The target was S-adenosylmethionine decarboxylase proenzyme from Bacillales.

Target sequence: MMEEYSTFGRHCAVDAWGIDFELINDAEFLKSRMVEAAEKSGAHVLSVQYKQFEPQGATVLVLLSESHLSIHTYPEKGFAALDCYTCGDTVDPEVAINYLLGILKPETAYPKLLKRGEGPIEIIR

Starting nanobody sequence: QLQLQESGPGLVKPSETLSLTCTVSGGDSSLLLAYWGWIRQPPGKGLEWIGHIFVGQDPYYNPSLENRVTISVDTSKNQFSLKLSSVTAADTAVYYCARSNTIHRRRFLENIDYRGQGTLVTVSS

Modelled complex:
């Protein structure tokens, strides 16, 4: 018997503050750490787009078979916005984000985890 | 609803090691993307921060205790633990495990959002 496909997904978003300027103003460094984070979570990386902005700041977008992992940084504010969305329940987006927060060591971070695709969006935490 | 439950011996002899485990269960019980920590309240005194940990990183300890304290995490059992060596009567207290959903490296006490009911540990011959 064929099982119905699922639209279920989990979406983790984090605002992180108090990060060293040098860490989040280095797009190459961030790209490498983002790929590591995705792989640590068991996700499969398809491609990466990234940009080092002038005078500062970086964006890294990692396309996954399971959806995406991204970071946007404001080094002059010590701030990074991260998010990871994964379809299904085989890859946990918290794993990739937890790995990155361990590297970035923000003074403060505000995570939210959402369940999607099964009715109204639900905030888990 | 998230549940934190302390377990371990309530009586410990002087010079021995106090050992407690916190089991995290219920609702959103993932150990990721949070600080997990131990606090205590000696009789007639205020709360004292012992230490806390972010999964995958080295713990942070109260400097007054750091030579005697170890905090560790077992993600497979959804538990984290406290060991406090070489105890004396001064270590008699109610011990609580706790979570901070806001990740703040240096202000664990101010950011606790869940705490166990506490367990009295008496250090006595």
């Amino acid at each position: 018997m064929m099982e119905e496909y699922s639209t279920f997904g989990r979406h983790c978003a984090v605002d992180a503050w108090g990060i060293d300027f040098e860490l989040i103003n280095d797009a190459e460094f961030l790209k490498s750490r983002m790929v590591e984070a995705a792989e640590k979570s068991g996700a499969h990386v398809l491609s990466v787009q990234y940009k080092q902005f002038e005078p500062q700041g970086a964006t890294v977008l990692v396309l996954l078979s399971e959806s995406h992992l991204s970071i946007h940084t404001y080094p002059e504010k010590g701030f990074a916005a991260l998010d990871c969305y994964t379809c299904g329940d085989t890859v946990d987006p918290e794993v990739a984000i937890n790995y990155l927060l361990g590297i970035l060591k923000p003074e403060t971070a505000y995570p939210k985890l959402l369940k999607r695709g099964e009715g109204p969006i639900e905030i888990i935490r | 609803q998230l549940q934190l439950q302390e377990s371990g011996p309530g009586l410990v002899k002087p010079s021995e090691t106090l050992s407690l485990t916190c089991t995290v269960s219920g609702g959103d019980s993932s150990l990721l993307l949070a600080y997990w920590g131990w606090i205590r309240q000696p009789p007639g005194k205020g709360l004292e921060w012992i230490g806390h940990i972010f999964v995958g990183q080295d713990p942070y300890y109260n400097p007054s205790l750091e030579n005697r304290v170890t905090i560790s995490v077992d993600t497979s059992k959804n538990q984290f633990s406290l060991k406090l060596s070489s105890v004396t009567a001064a270590d008699t207290a109610v011990y609580y495990c706790a979570r901070s959903n806001t990740i703040h490296r240096r202000r664990f006490l101010e950011n606790i959002d869940y705490r166990g009911q506490g367990t009295l540990v008496t250090v006595s011959s």

All structures and outcomes here are computed predictions, and none has been tested experimentally.

The first variant, N101->L, changed a CDR3 asparagine that only grazed target A109, P111 and R125. It came out ahead in the prediction and became the current lead. The leucine rested against target R125, and binder I103 gained contact with target P111. A nonpolar side chain probably suited the aliphatic stem of the arginine better.

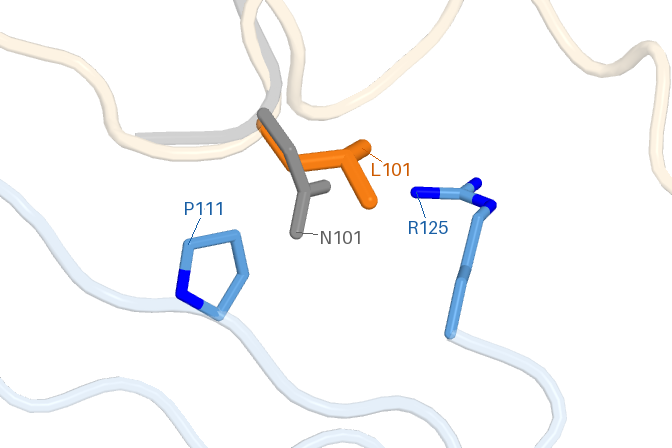
N101->L near target P111 and R125, with the old side chain gray, the new one orange and target residues blue. Each close-up shows one of several predicted models, with close polar atoms joined by dashes; the text goes by what most predictions agree on, which may be fewer bonds.

H104->T replaced a CDR3 histidine that lay against target T108. Predicted binding was about the same, so the current lead stood. Threonine kept that contact and added hydrogen bonds to target T108 and the backbone of E107, which may only have repaid the cost of displacing water.

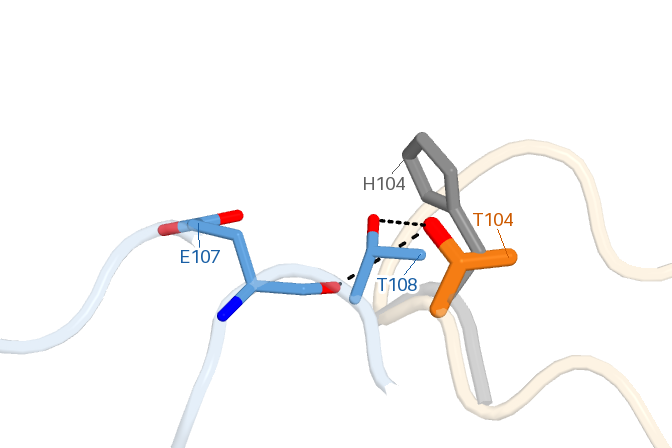
H104->T beside target E107 and T108.

I103->N altered a CDR3 residue that touched target A109 and P111 and shared a backbone hydrogen bond with A109. The replacement was predicted to diminish binding. Asparagine bonded instead to the backbone of target P106 and E107. Binder D28 lost its salt bridge to target R125, and binder L101 and T102 lost their packing contacts. The isoleucine likely held the loop in register.

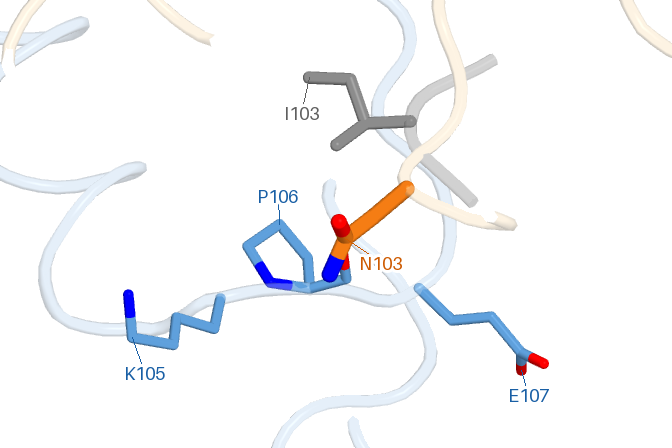
I103->N near target K105, P106 and E107, with the old binder laid onto the new pose.

In CDR1, L33->Q replaced a leucine nestled among target E94, I97, N98 and P111, its backbone hydrogen-bonded to N98. This variant came out far behind in the prediction. It could not be placed reliably on the target, plausibly because a polar amide was a poor match for the nonpolar surface of target I97 and P111.

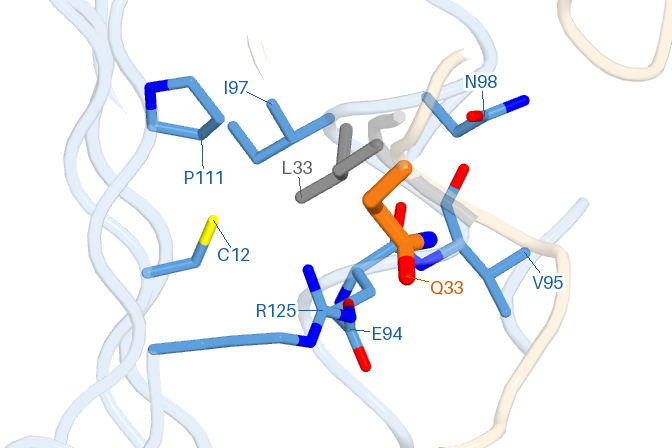
L33->Q laid onto the earlier pose, near target E94, I97, N98 and P111.

L32->K/L33->F changed the same leucine along with its neighbor, which leaned on target E94, V95 and N98. The pair was predicted to diminish binding sharply, and no dependable bound structure emerged. The added charge, the bulky ring or both could have been responsible.

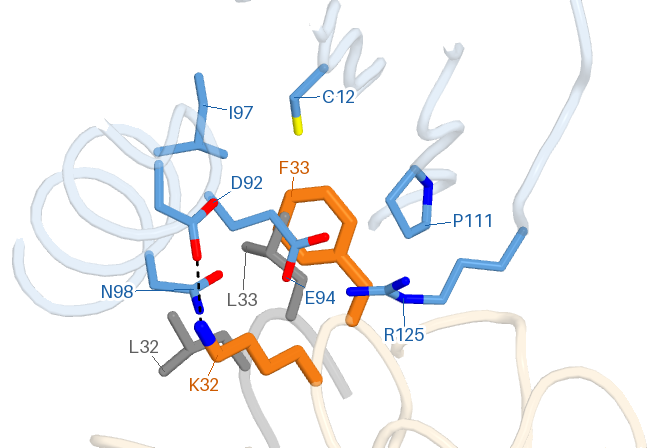
L32->K/L33->F near target E94, I97, N98 and P111.

R105->N replaced a CDR3 arginine that met target E107 through packing, a salt bridge and a hydrogen bond between backbones. It fell behind the current lead in the prediction. Asparagine kept everything but the salt bridge, suggesting that the arginine's charge or long reach had contributed.

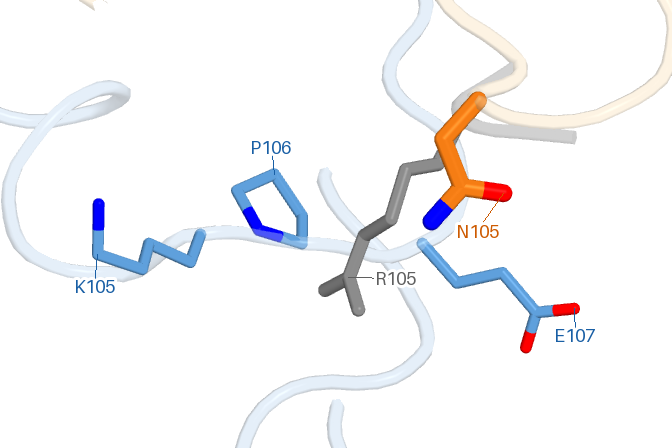
R105->N beside target K105, P106 and E107.

L33->H returned to the leucine seated between target P111 and the helix bearing E94, I97 and N98. Predicted binding dropped steeply, with no trustworthy placement of the binder. Like glutamine, histidine probably brought polarity where it was poorly tolerated, and its rigid ring may also have fitted badly.

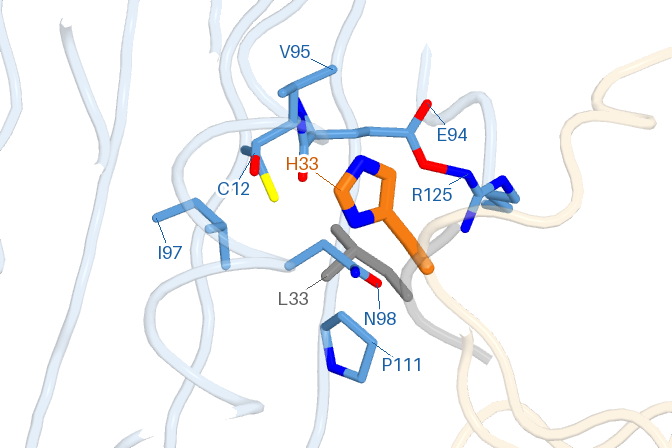
L33->H laid onto the earlier pose, near target E94, I97, N98 and P111.

H104->N put a small amide in place of the histidine resting on target T108. The variant came out level in the prediction and was not kept. Asparagine only brushed target E107 and T108, so the histidine's contact apparently mattered little.

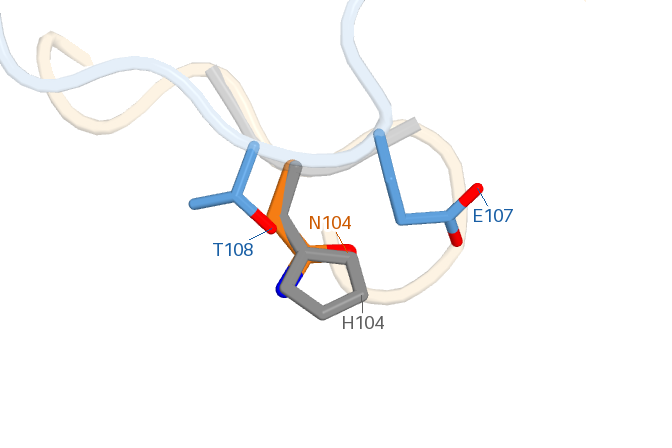
H104->N beside target E107 and T108.

D28->Y/R106->F changed two loops. In CDR1, D28 touched target I124 and formed a salt bridge with R125, but sat near the like charge of E94. In CDR3, R106 made only glancing contact with target E107. Predicted binding was essentially unchanged, and the current lead stayed. The tyrosine hydrogen-bonded to target E94 and lay against it, L113, I124 and R125. The phenylalanine found no lasting partner, and binder R105 lost its salt bridge to target E107. Gains and losses may have cancelled.

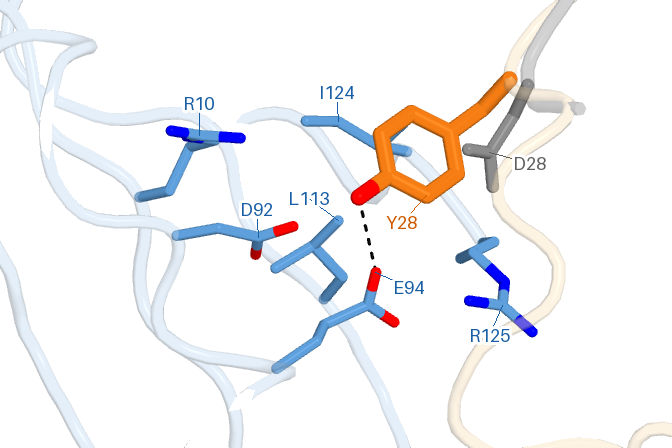
D28->Y among target E94, L113, I124 and R125.

R99->D reversed the charge of a CDR3 arginine lying close to the similarly charged target R125. It came out behind in the prediction. Aspartate made no consistent target contact, and binder D28 and L101 both stopped packing against target R125. The binder's arginine may have helped position these loops despite the repulsion.

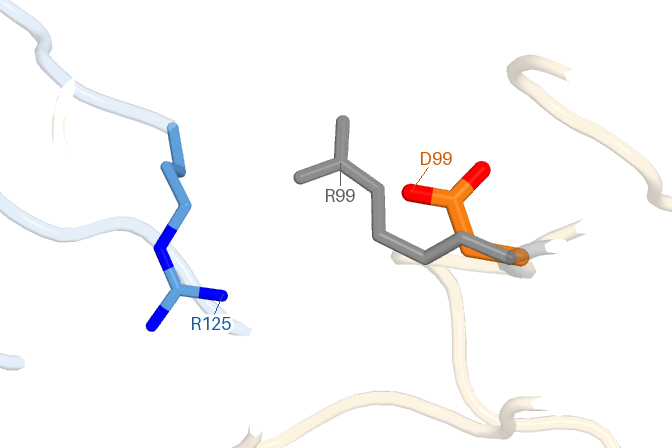
R99->D near target R125.

L33->V shortened the side chain that contacted target E94, I97, N98 and P111. The replacement was predicted to boost binding and joined N101->L in the current lead. Valine kept the same partners and the backbone hydrogen bond to target N98, so the contacts did not explain the gain. A more compact nonpolar group may simply have fitted more easily.

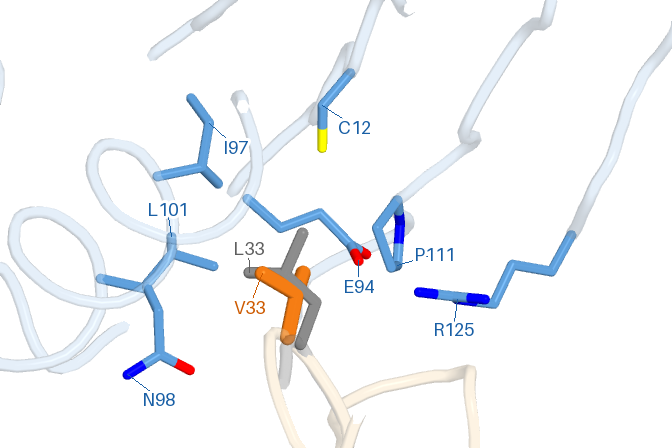
L33->V among target E94, I97, N98 and P111.

F54->K/L101->I replaced a CDR2 phenylalanine that covered target N98 and L101, together with the binder's own L101, which lay on target R125. The variant came out far behind in the prediction and had no reliable binding mode. Trading an aromatic ring for a charge against the target helix seemed the likelier cause, but neither replacement was tried alone.

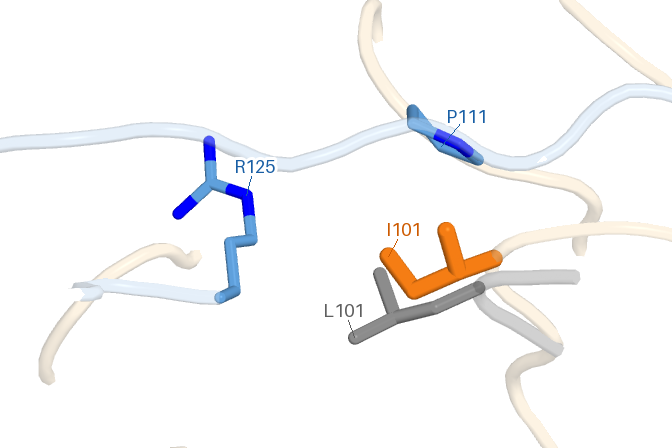
L101->I laid onto the earlier pose, near target P111 and R125.

T102->V swapped a hydroxyl for a methyl on the CDR3 residue touching target Y110. The prediction was about even with the current lead, which was retained. Valine made the same contact, suggesting that the hydroxyl was dispensable.

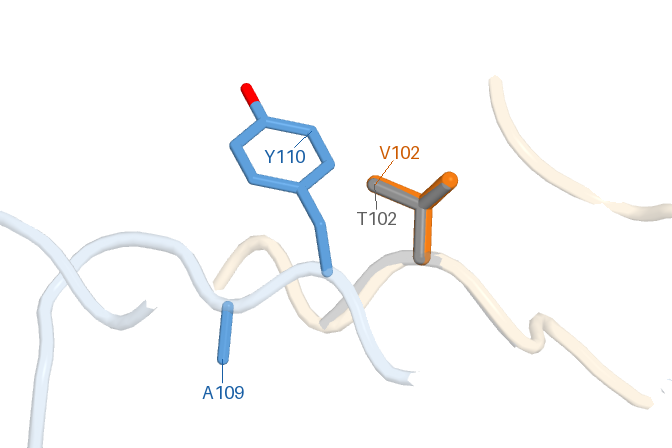
T102->V beside target A109 and Y110.

R105->W replaced the arginine that, in the current lead, engaged target E107 and also hydrogen-bonded to the backbone of target K105. It was predicted to diminish binding. Tryptophan kept only the backbone bond to target E107, and binder R106 lost a salt bridge it had been making to that residue. Binder L32 gained a backbone hydrogen bond to target R125. As with asparagine, losing a long, flexible, positive side chain was the likely cost.

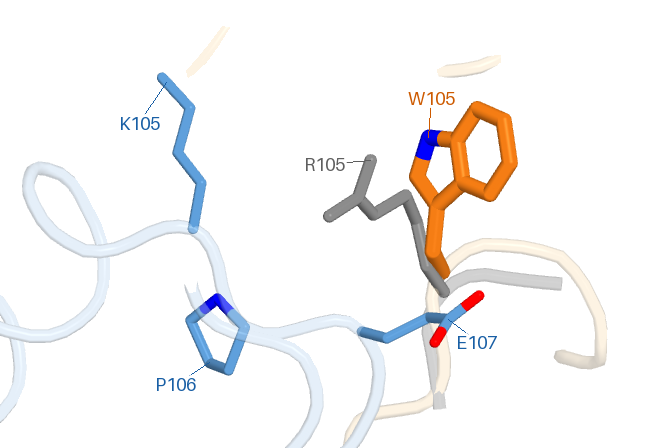
R105->W beside target K105, P106 and E107.

H104->D/R106->Y changed the histidine on target T108 and an arginine salt-bridged to target E107. The pair came out ahead in the prediction and was carried into the current lead. Aspartate stayed against target T108 and tyrosine settled on E107, while binder R105 lost its own salt bridge. Ion pairing with target E107 therefore appeared not to be essential. The ring's packing may have compensated, but neither replacement could be credited alone.

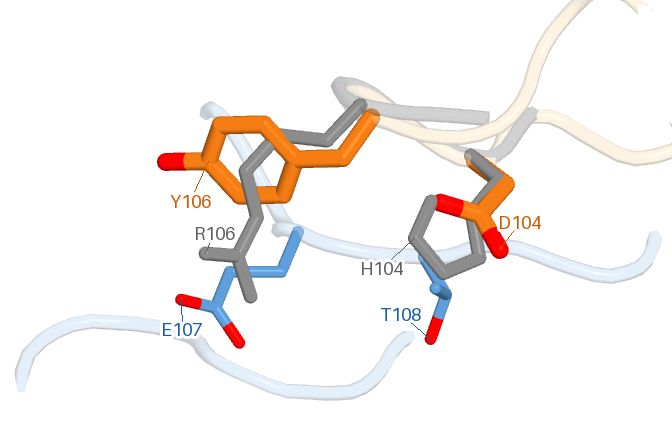
H104->D/R106->Y beside target E107 and T108.

The best design overall carried L33->V/N101->L/H104->D/R106->Y. It came out far ahead of the starting nanobody in the prediction, with a confidently modelled interface.

Final sequence: QLQLQESGPGLVKPSETLSLTCTVSGGDSSLLVAYWGWIRQPPGKGLEWIGHIFVGQDPYYNPSLENRVTISVDTSKNQFSLKLSSVTAADTAVYYCARSLTIDRYRFLENIDYRGQGTLVTVSS

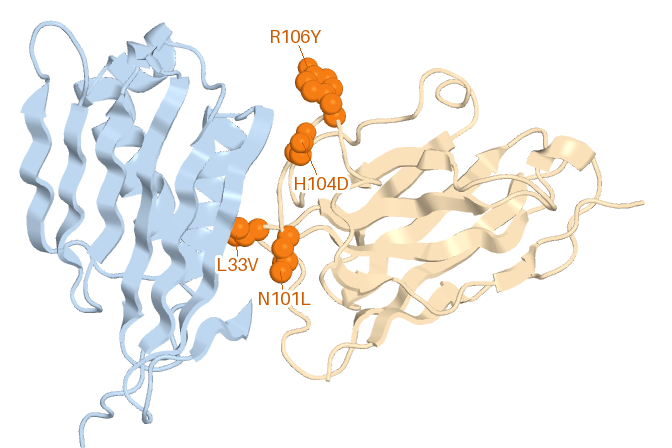
The final complex, with the target pale blue, the binder pale orange and side chains that differ from the start as orange spheres.

The predictions favored a binder that covered the target helix from E94 to G102 with nonpolar side chains and paired its CDR3 backbone with the target strand at E107 and A109. Binder position 33 needed a compact aliphatic residue, with valine ahead of leucine and both glutamine and histidine far behind. Binder L32 and F54 also lay on the helix and were best kept, although lysine at either was tried only alongside another replacement.

In the binder's CDR3, the predictions favored leucine at 101 against target R125, isoleucine at 103 against target A109 and P111, and arginine at both 99 and 105. Binder positions 102 and 104 were tolerant, and aspartate at 104 was favored together with tyrosine at 106. The changes to avoid were polar residues at 33 or 103, charge reversal at 99, and a short amide or bulky ring at 105. Extra hydrogen bonds alone did not ensure stronger predicted binding.